Scientist: Let me set out the two chains, starting with the target, the ATP-binding protein EcfA2 of a bacterial energy-coupling factor transporter: MSIKIENLTYKYMIGTPFEKTALNDVSLEIKKGEFIGLIGHTGSGKSTLIQQLNGLLKPTSGEIYIDGESITSKGANLKQIRQKVGLVFQYPEHQLFEETVYKDIAFGPKNLGLTDDEIEKRIKRAMKVVSLDYDKYKDRSPFDLSGGQRRRVAIAGVLAMEPEVLILDEPTAGLDPRGRDEILYEIKNLHKEYKMTIILVSHSMEDVAKLADRLIVMYKGKNILSGTPKEVFTHVETLENIGLAVPQVTYVVKRLREKGFDIREDVITVDEAKQELLKVIRSGKK
The starting binder is an 87-residue minibinder: DIKDKLVQALAKFWMGLIAEEISADEIVKRIDDVIELLEKYGEDGDEEKLKELRELKELFANGNADKENYRKLKKLVRDLFYKYYFQ
Where do they meet?

Colleague: Binder helices 1 and 4 lie against the target. Helix 1 reaches the target's Leu56 loop and a patch around Phe89, His94 and Gln95. Helix 4 covers Phe97, Phe107 and Asn111, and its far end reaches Asn54, Arg82 and Met161. Everything here, structures and effects alike, is a computed expectation from a prediction model, and real binding may differ.

Scientist: The first step is Trp14Tyr+Met15Phe+Phe86Tyr on the binder. Pick the right word for its predicted binding: stronger or weaker?

Colleague: Neither; it is predicted to be about equal, so the parent stays. Tyr14 keeps Gln95 and Phe97 but leaves Phe89, which Phe15 still covers as Met15 did. Tyr86 holds Arg82, Gln83 and Met161 and loses Leu112. The likely reason is that all three replacements leave a large, mostly nonpolar side chain in place.

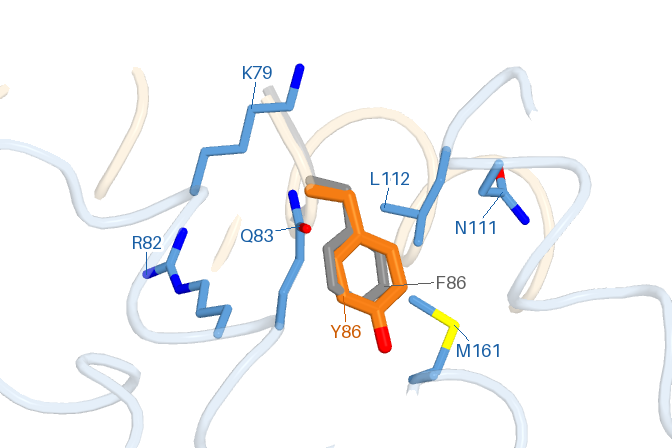
Phe86Tyr, with the old side chain gray, the new one orange and target residues including Arg82, Gln83, Leu112 and Met161 blue. Throughout, dashed lines are the polar contacts of just the one model drawn; the description keeps to bonds found in a majority of the models.

Scientist: Next, Val7Tyr+Gln8Ile+Lys83Asn. In the parent, Gln8 packs on the target's Leu56 and its side chain hydrogen-bonds to that residue's backbone. Does this step make the predicted association less stable?

Colleague: Yes, far less stable by prediction, and the parent stays. Tyr7 gains packing on Leu56 and Arg82 and a hydrogen bond to Arg82, yet Ile8 has no steady contact. An Ile side chain cannot hydrogen-bond, which probably hurts here. Lys83 only grazed Asn111, so its loss looks minor, though the three effects aren't separated.

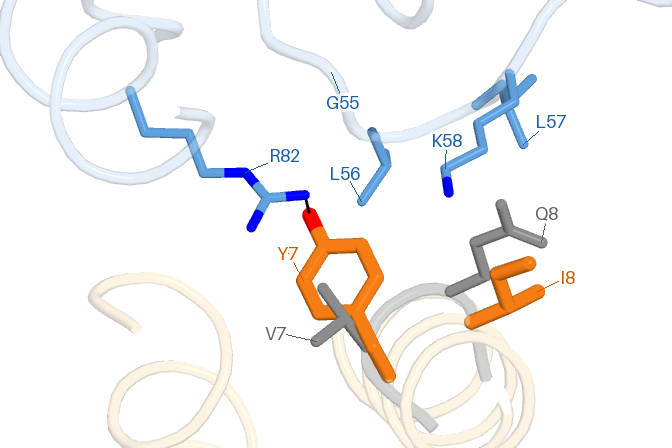
Val7Tyr and Gln8Ile, with target residues Leu56, Lys58 and Arg82 among those drawn.

Scientist: Then Asp1Val+Met15Lys+Asp79Ala. Should this variant be considered a predicted downgrade from the parent?

Colleague: No, it's predicted to be essentially a lateral move, and the parent is kept. Residue 1 touches nothing before or after, Lys15 still packs on Phe89, and Ala79 grazes Phe107 just as Asp79 did. Nearby, Arg78 gains a salt bridge with the target's Asp104. With the replaced positions keeping their contacts, a near-tie is unsurprising.

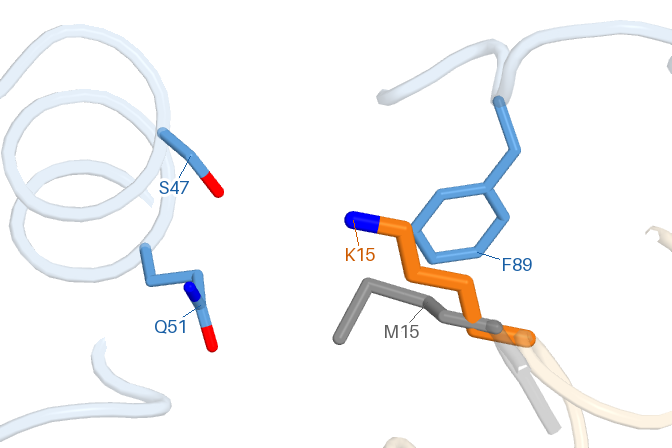
Met15Lys, with target residues Ser47, Gln51 and Phe89 drawn.

Scientist: Now Asp79Ser+Lys83Arg+Tyr85His. Tyr85 hydrogen-bonds to the target's Asn54 and packs on Leu56 and Arg82, and its backbone bonds to Arg82 as well. Is the target predicted to be bound less tightly?

Colleague: Yes, less tightly by prediction, so the parent stays. His85 still packs on Leu56 and Arg82 and its side chain hydrogen-bonds to Arg82, but the Asn54 bond and the backbone bond are gone. His is shorter than Tyr, which may explain losing Asn54. Ser79 and Arg83 make only grazing contacts. Lys74 also loses its bond to the backbone of His94, so position 85 can't take all the blame.

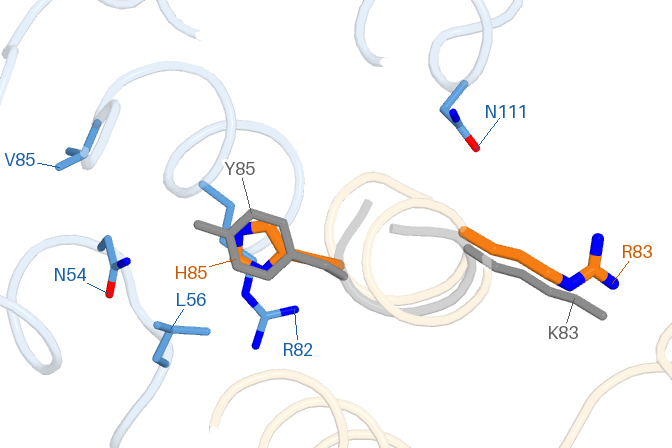
Tyr85His and Lys83Arg, with target residues Asn54, Leu56, Arg82 and Asn111 among those drawn.

Scientist: The following step is Lys74Phe+Lys83Phe+Tyr85Leu. Does it sacrifice predicted binding strength?

Colleague: Yes, a large amount is predicted to be lost, and the parent stands. Phe74 can't replace the Lys side chain's hydrogen bond to the backbone of His94, and it merely grazes His94 and Phe97. Leu85 keeps its backbone bond and packing on Arg82 but loses Asn54 and Leu56. Trading polar groups for greasy ones probably costs hydrogen bonds here, at 74, 85 or both.

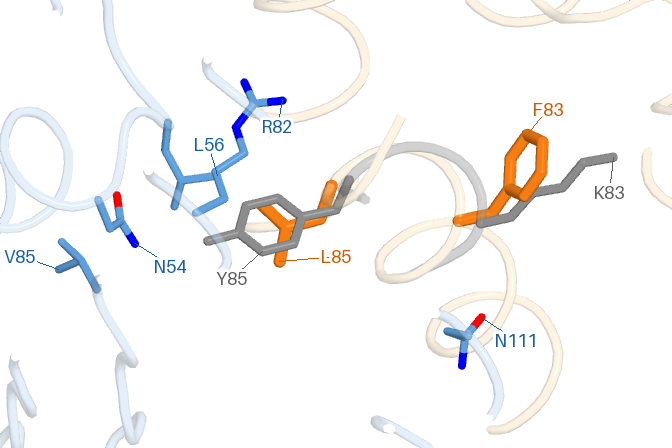
Tyr85Leu and Lys83Phe, with target residues Asn54, Leu56, Arg82 and Asn111 among those drawn.

Scientist: Met15Lys returns in the next step, now as Met15Lys+Ile18Leu+Asp79Ile. Stronger or weaker, by prediction?

Colleague: Stronger, by a plain margin in the predictions, so this variant becomes the parent. Lys15 packs on Phe89 and now forms a salt bridge with the target's Asp169. Leu18 keeps all of Ile18's contacts: Phe89, His94, Gln95 and the backbone bond to His94. Ile79 packs on Phe107, where Asp79 only grazed it; a greasy side chain plausibly suits that aromatic neighbor better than a charged one. The three gains can't be ranked.

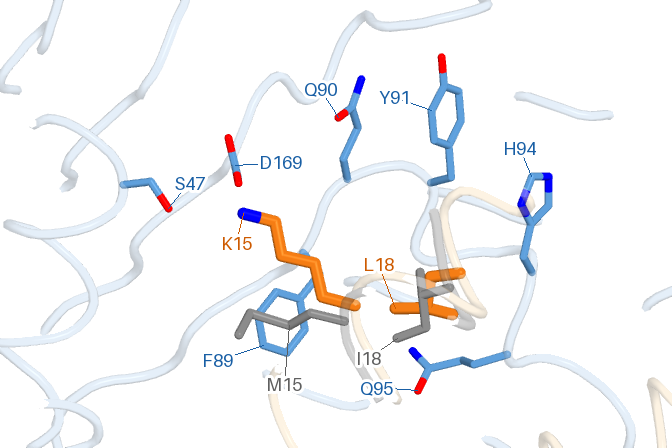
Ile18Leu and Met15Lys, with target residues Phe89, His94, Gln95 and Asp169 among those drawn.

Scientist: On that new parent, take Asp1Gly+Ile2Thr+Tyr85Met. Does it make the predicted association less stable?

Colleague: No, predicted stability is about the same, and the parent is unchanged. Met85 loses Asn54 and Leu56 but retains Arg82 and the backbone bond. Lys15 drops its salt bridge with Asp169, while binder Phe81 picks up Leu56 and Phe89. That new greasy packing may offset the losses. Residues 1 and 2 have little or no contact either way.

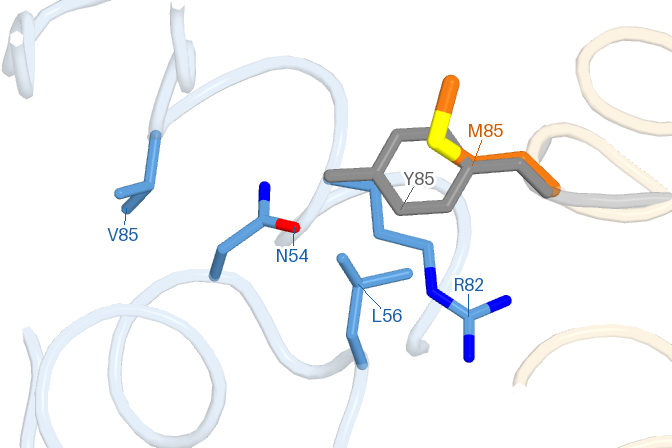
Tyr85Met, with target residues Asn54, Leu56, Arg82 and Val85 drawn.

Scientist: Next comes Asp4Val+Gln8Leu+Lys15Asn. In this parent, Asp4 pairs with the target's Lys58. Is the variant a predicted downgrade?

Colleague: Yes, a large one by prediction, and the parent stays. Val4 and Asn15 end the salt bridges with Lys58 and Asp169. Leu8 still packs on Leu57 but loses Leu56, including the hydrogen bond to its backbone. Losing two charge pairs and a polar contact together is a reasonable explanation, though their shares are unknown.

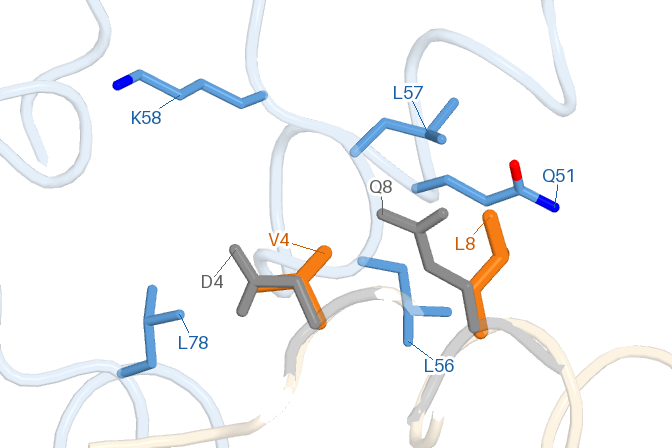
Gln8Leu and Asp4Val, with target residues Leu56, Leu57, Lys58 and Leu78 among those drawn.

Scientist: Then Ala11Ser+Leu18Phe+Arg71Lys. Is the target predicted to be bound less tightly?

Colleague: Yes, far less tightly in the predictions, so the parent remains. Phe18 keeps the backbone bond to His94 but loses its packing on Phe89, His94 and Gln95; Phe may simply be too bulky for the spot. Ser11 still packs on Leu56, while Lys71 only grazes Phe97. The Lys15–Asp169 salt bridge goes too, so the damage isn't confined to residue 18.

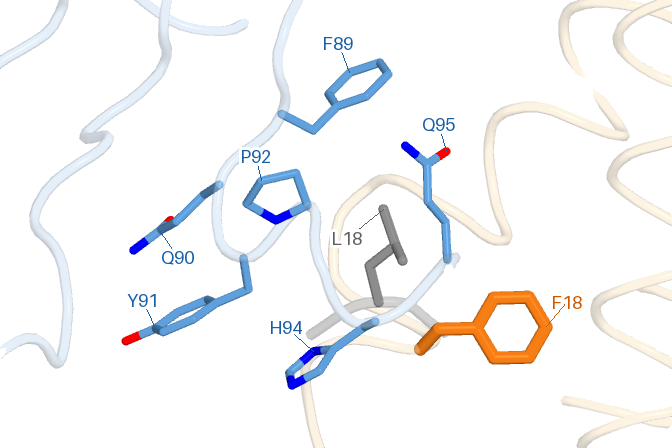
Leu18Phe, with target residues Phe89, His94 and Gln95 among those drawn.

Scientist: Position 18 changes again in Leu18His+Lys75Arg+Tyr82Thr. Does that sacrifice predicted strength?

Colleague: Yes, a great deal by prediction, and the parent holds. His18 packs on His94 alone and loses the backbone bond. Thr82 keeps Phe107 and Asn111 but gives up Gly108 and Met161, as might be expected of a smaller side chain. Arg75 still packs on Phe97 and gains a salt bridge with Glu98, which doesn't rescue the variant.

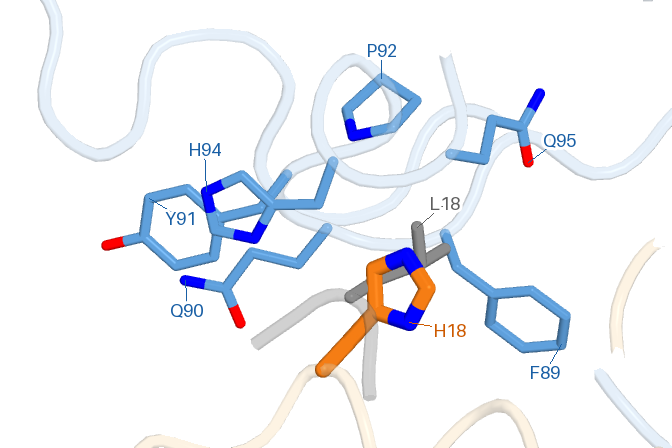
Leu18His, with target residues Phe89, His94 and Gln95 among those drawn.

Scientist: The next step is Leu18Val+Arg71Tyr+Lys75Glu. Stronger or weaker, by prediction?

Colleague: Weaker, and by a wide predicted margin; the parent stays. Val18 keeps the backbone bond and Gln95 but loses Phe89 and His94, plausibly because it is smaller than Leu. Tyr71 still packs on Phe97, whereas Glu75 barely reaches it. Lys15 again loses Asp169, and the separate costs can't be told apart.

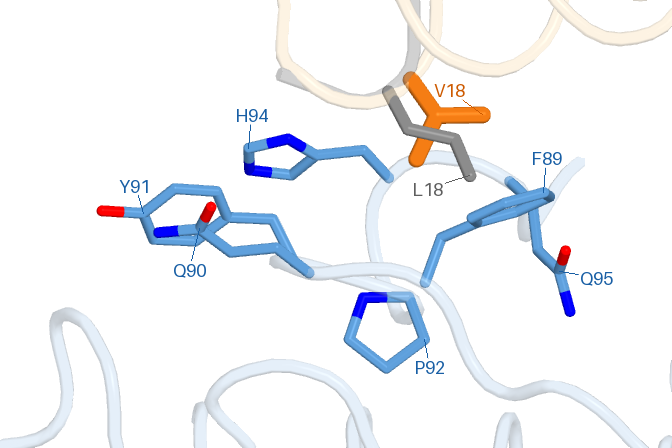
Leu18Val, with target residues Phe89, His94 and Gln95 among those drawn.

Scientist: Now Trp14Phe+Glu20Gln+Arg78Lys. Arg78 has salt bridges with the target's Glu98 and Asp104. Is the predicted association less stable without it?

Colleague: No, it's predicted to be more stable, by a plain margin, and this variant becomes the parent. Phe14 keeps Phe89 and Gln95. Gln20 still packs on His94 and adds a hydrogen bond to it. Lys78 gives up both salt bridges but hydrogen-bonds to Gln95 and packs on Gln95, Phe97 and Phe107. The new polar contacts may outweigh the lost charge pairs, though no single replacement earns the credit.

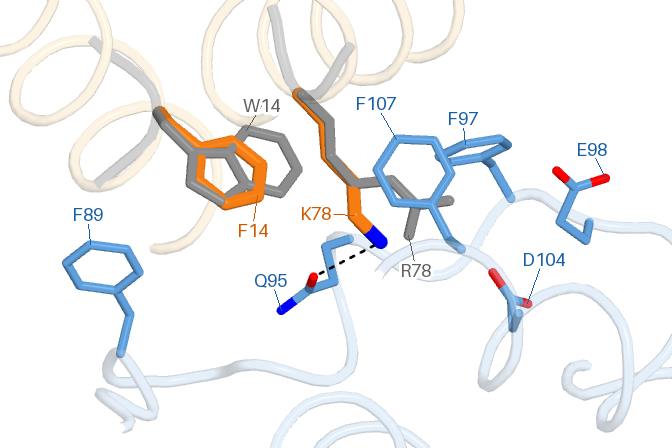
Arg78Lys and Trp14Phe, with target residues Phe89, Gln95, Glu98 and Asp104 among those drawn.

Scientist: With that parent, the step is Gln8Gly+Lys75Ile+Tyr85Glu. Is it a predicted downgrade?

Colleague: Yes, a large predicted one, so the parent stays. Gly8 has no side chain to bond with and only grazes Leu56. Glu85 packs on Arg82 but loses Asn54, Leu56 and the backbone bond. Ile75 still packs on Phe97. Asp4 now pairs with Arg82 and Lys78 with Asp104, yet these new salt bridges evidently don't compensate in the prediction.

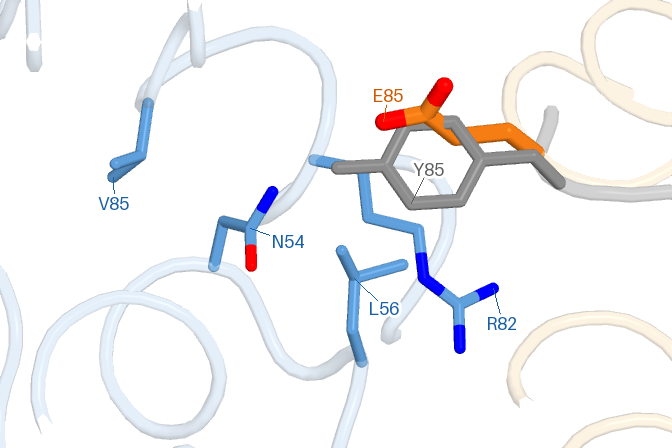
Tyr85Glu, with target residues Asn54, Leu56, Arg82 and Val85 drawn.

Scientist: Next, Leu18Ser+Lys78Met+Tyr85Gln. Is the target predicted to be bound less tightly?

Colleague: Yes, far less tightly by prediction, and the parent is kept. Ser18 retains only the backbone bond to His94; a small polar side chain likely covers too little of this patch. Met78 packs on Phe97 and Phe107 but loses Gln95. Gln85 keeps Arg82 and the backbone bond, without Asn54 or Leu56.

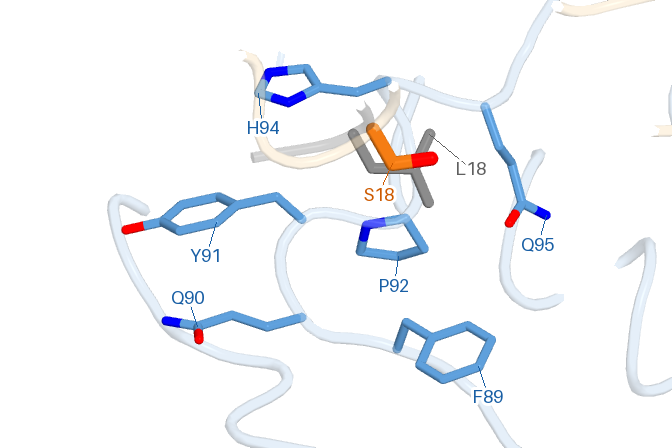
Leu18Ser, with target residues Phe89, His94 and Gln95 among those drawn.

Scientist: And Asp4Glu+Leu18Ser+Lys78Leu, which leaves Tyr85 alone: does it sacrifice predicted strength?

Colleague: Yes, heavily by prediction, and the parent stands. Ser18 again keeps only its backbone bond, and Leu78, like Met78, loses Gln95. Glu4 pairs with Arg82 instead of Lys58. Intact Tyr85 contacts don't save the variant, which fits a need for greasy bulk at 18, a polar end at 78, or both.

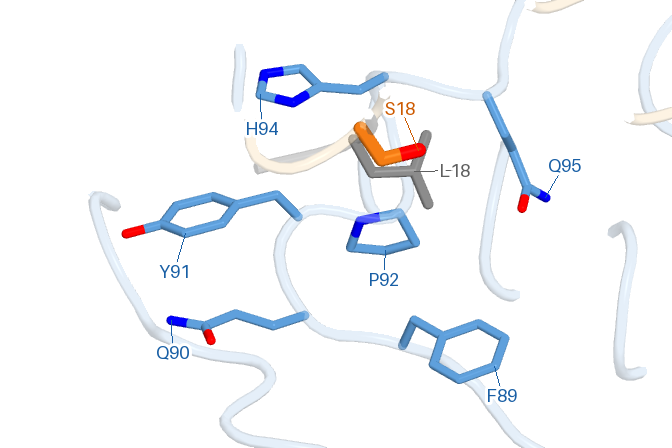
Leu18Ser in the Asp4Glu+Leu18Ser+Lys78Leu variant, with target residues Phe89, His94 and Gln95 among those drawn.

Scientist: Which design finishes best, then?

Colleague: The parent from the Trp14Phe+Glu20Gln+Arg78Lys step, which also carries Met15Lys+Ile18Leu+Asp79Ile. It is predicted to bind far better than the start: DIKDKLVQALAKFFKGLLAQEISADEIVKRIDDVIELLEKYGEDGDEEKLKELRELKELFANGNADKENYRKLKKLVKILFYKYYFQ

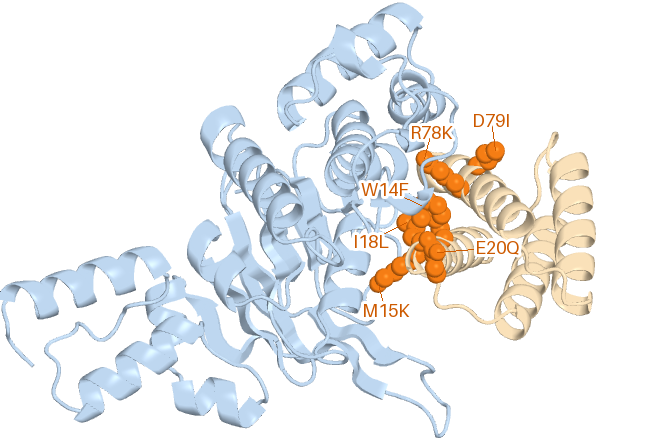
The whole final complex, target pale blue and binder pale orange, with side chains that differ from the start shown as orange spheres.

Scientist: So what does this target want from a binder?

Colleague: On helix 1, the predictions favor Leu at 18, against Phe89, His94 and Gln95; Phe, His, Val and Ser all appear in far weaker variants, always alongside other replacements. They favor Gln at 8 for the Leu56 backbone, an aromatic at 14, and Lys at 15, which can pair with Asp169. Asp4 can pair with Lys58, and Gln20 suits His94.

On helix 4, they favor Lys at 74 and 78 for polar contacts with His94 and Gln95, Ile at 79 against Phe107, and large Tyr82 across Phe107 and Met161. Tyr85 looks the safest choice near Asn54 and Arg82, though Met is tolerated in one combination. Avoid stripping hydrogen-bonding side chains from 8 or 74, or shrinking 18. Since replacements came in threes, treat these as leanings, not proven single-residue rules.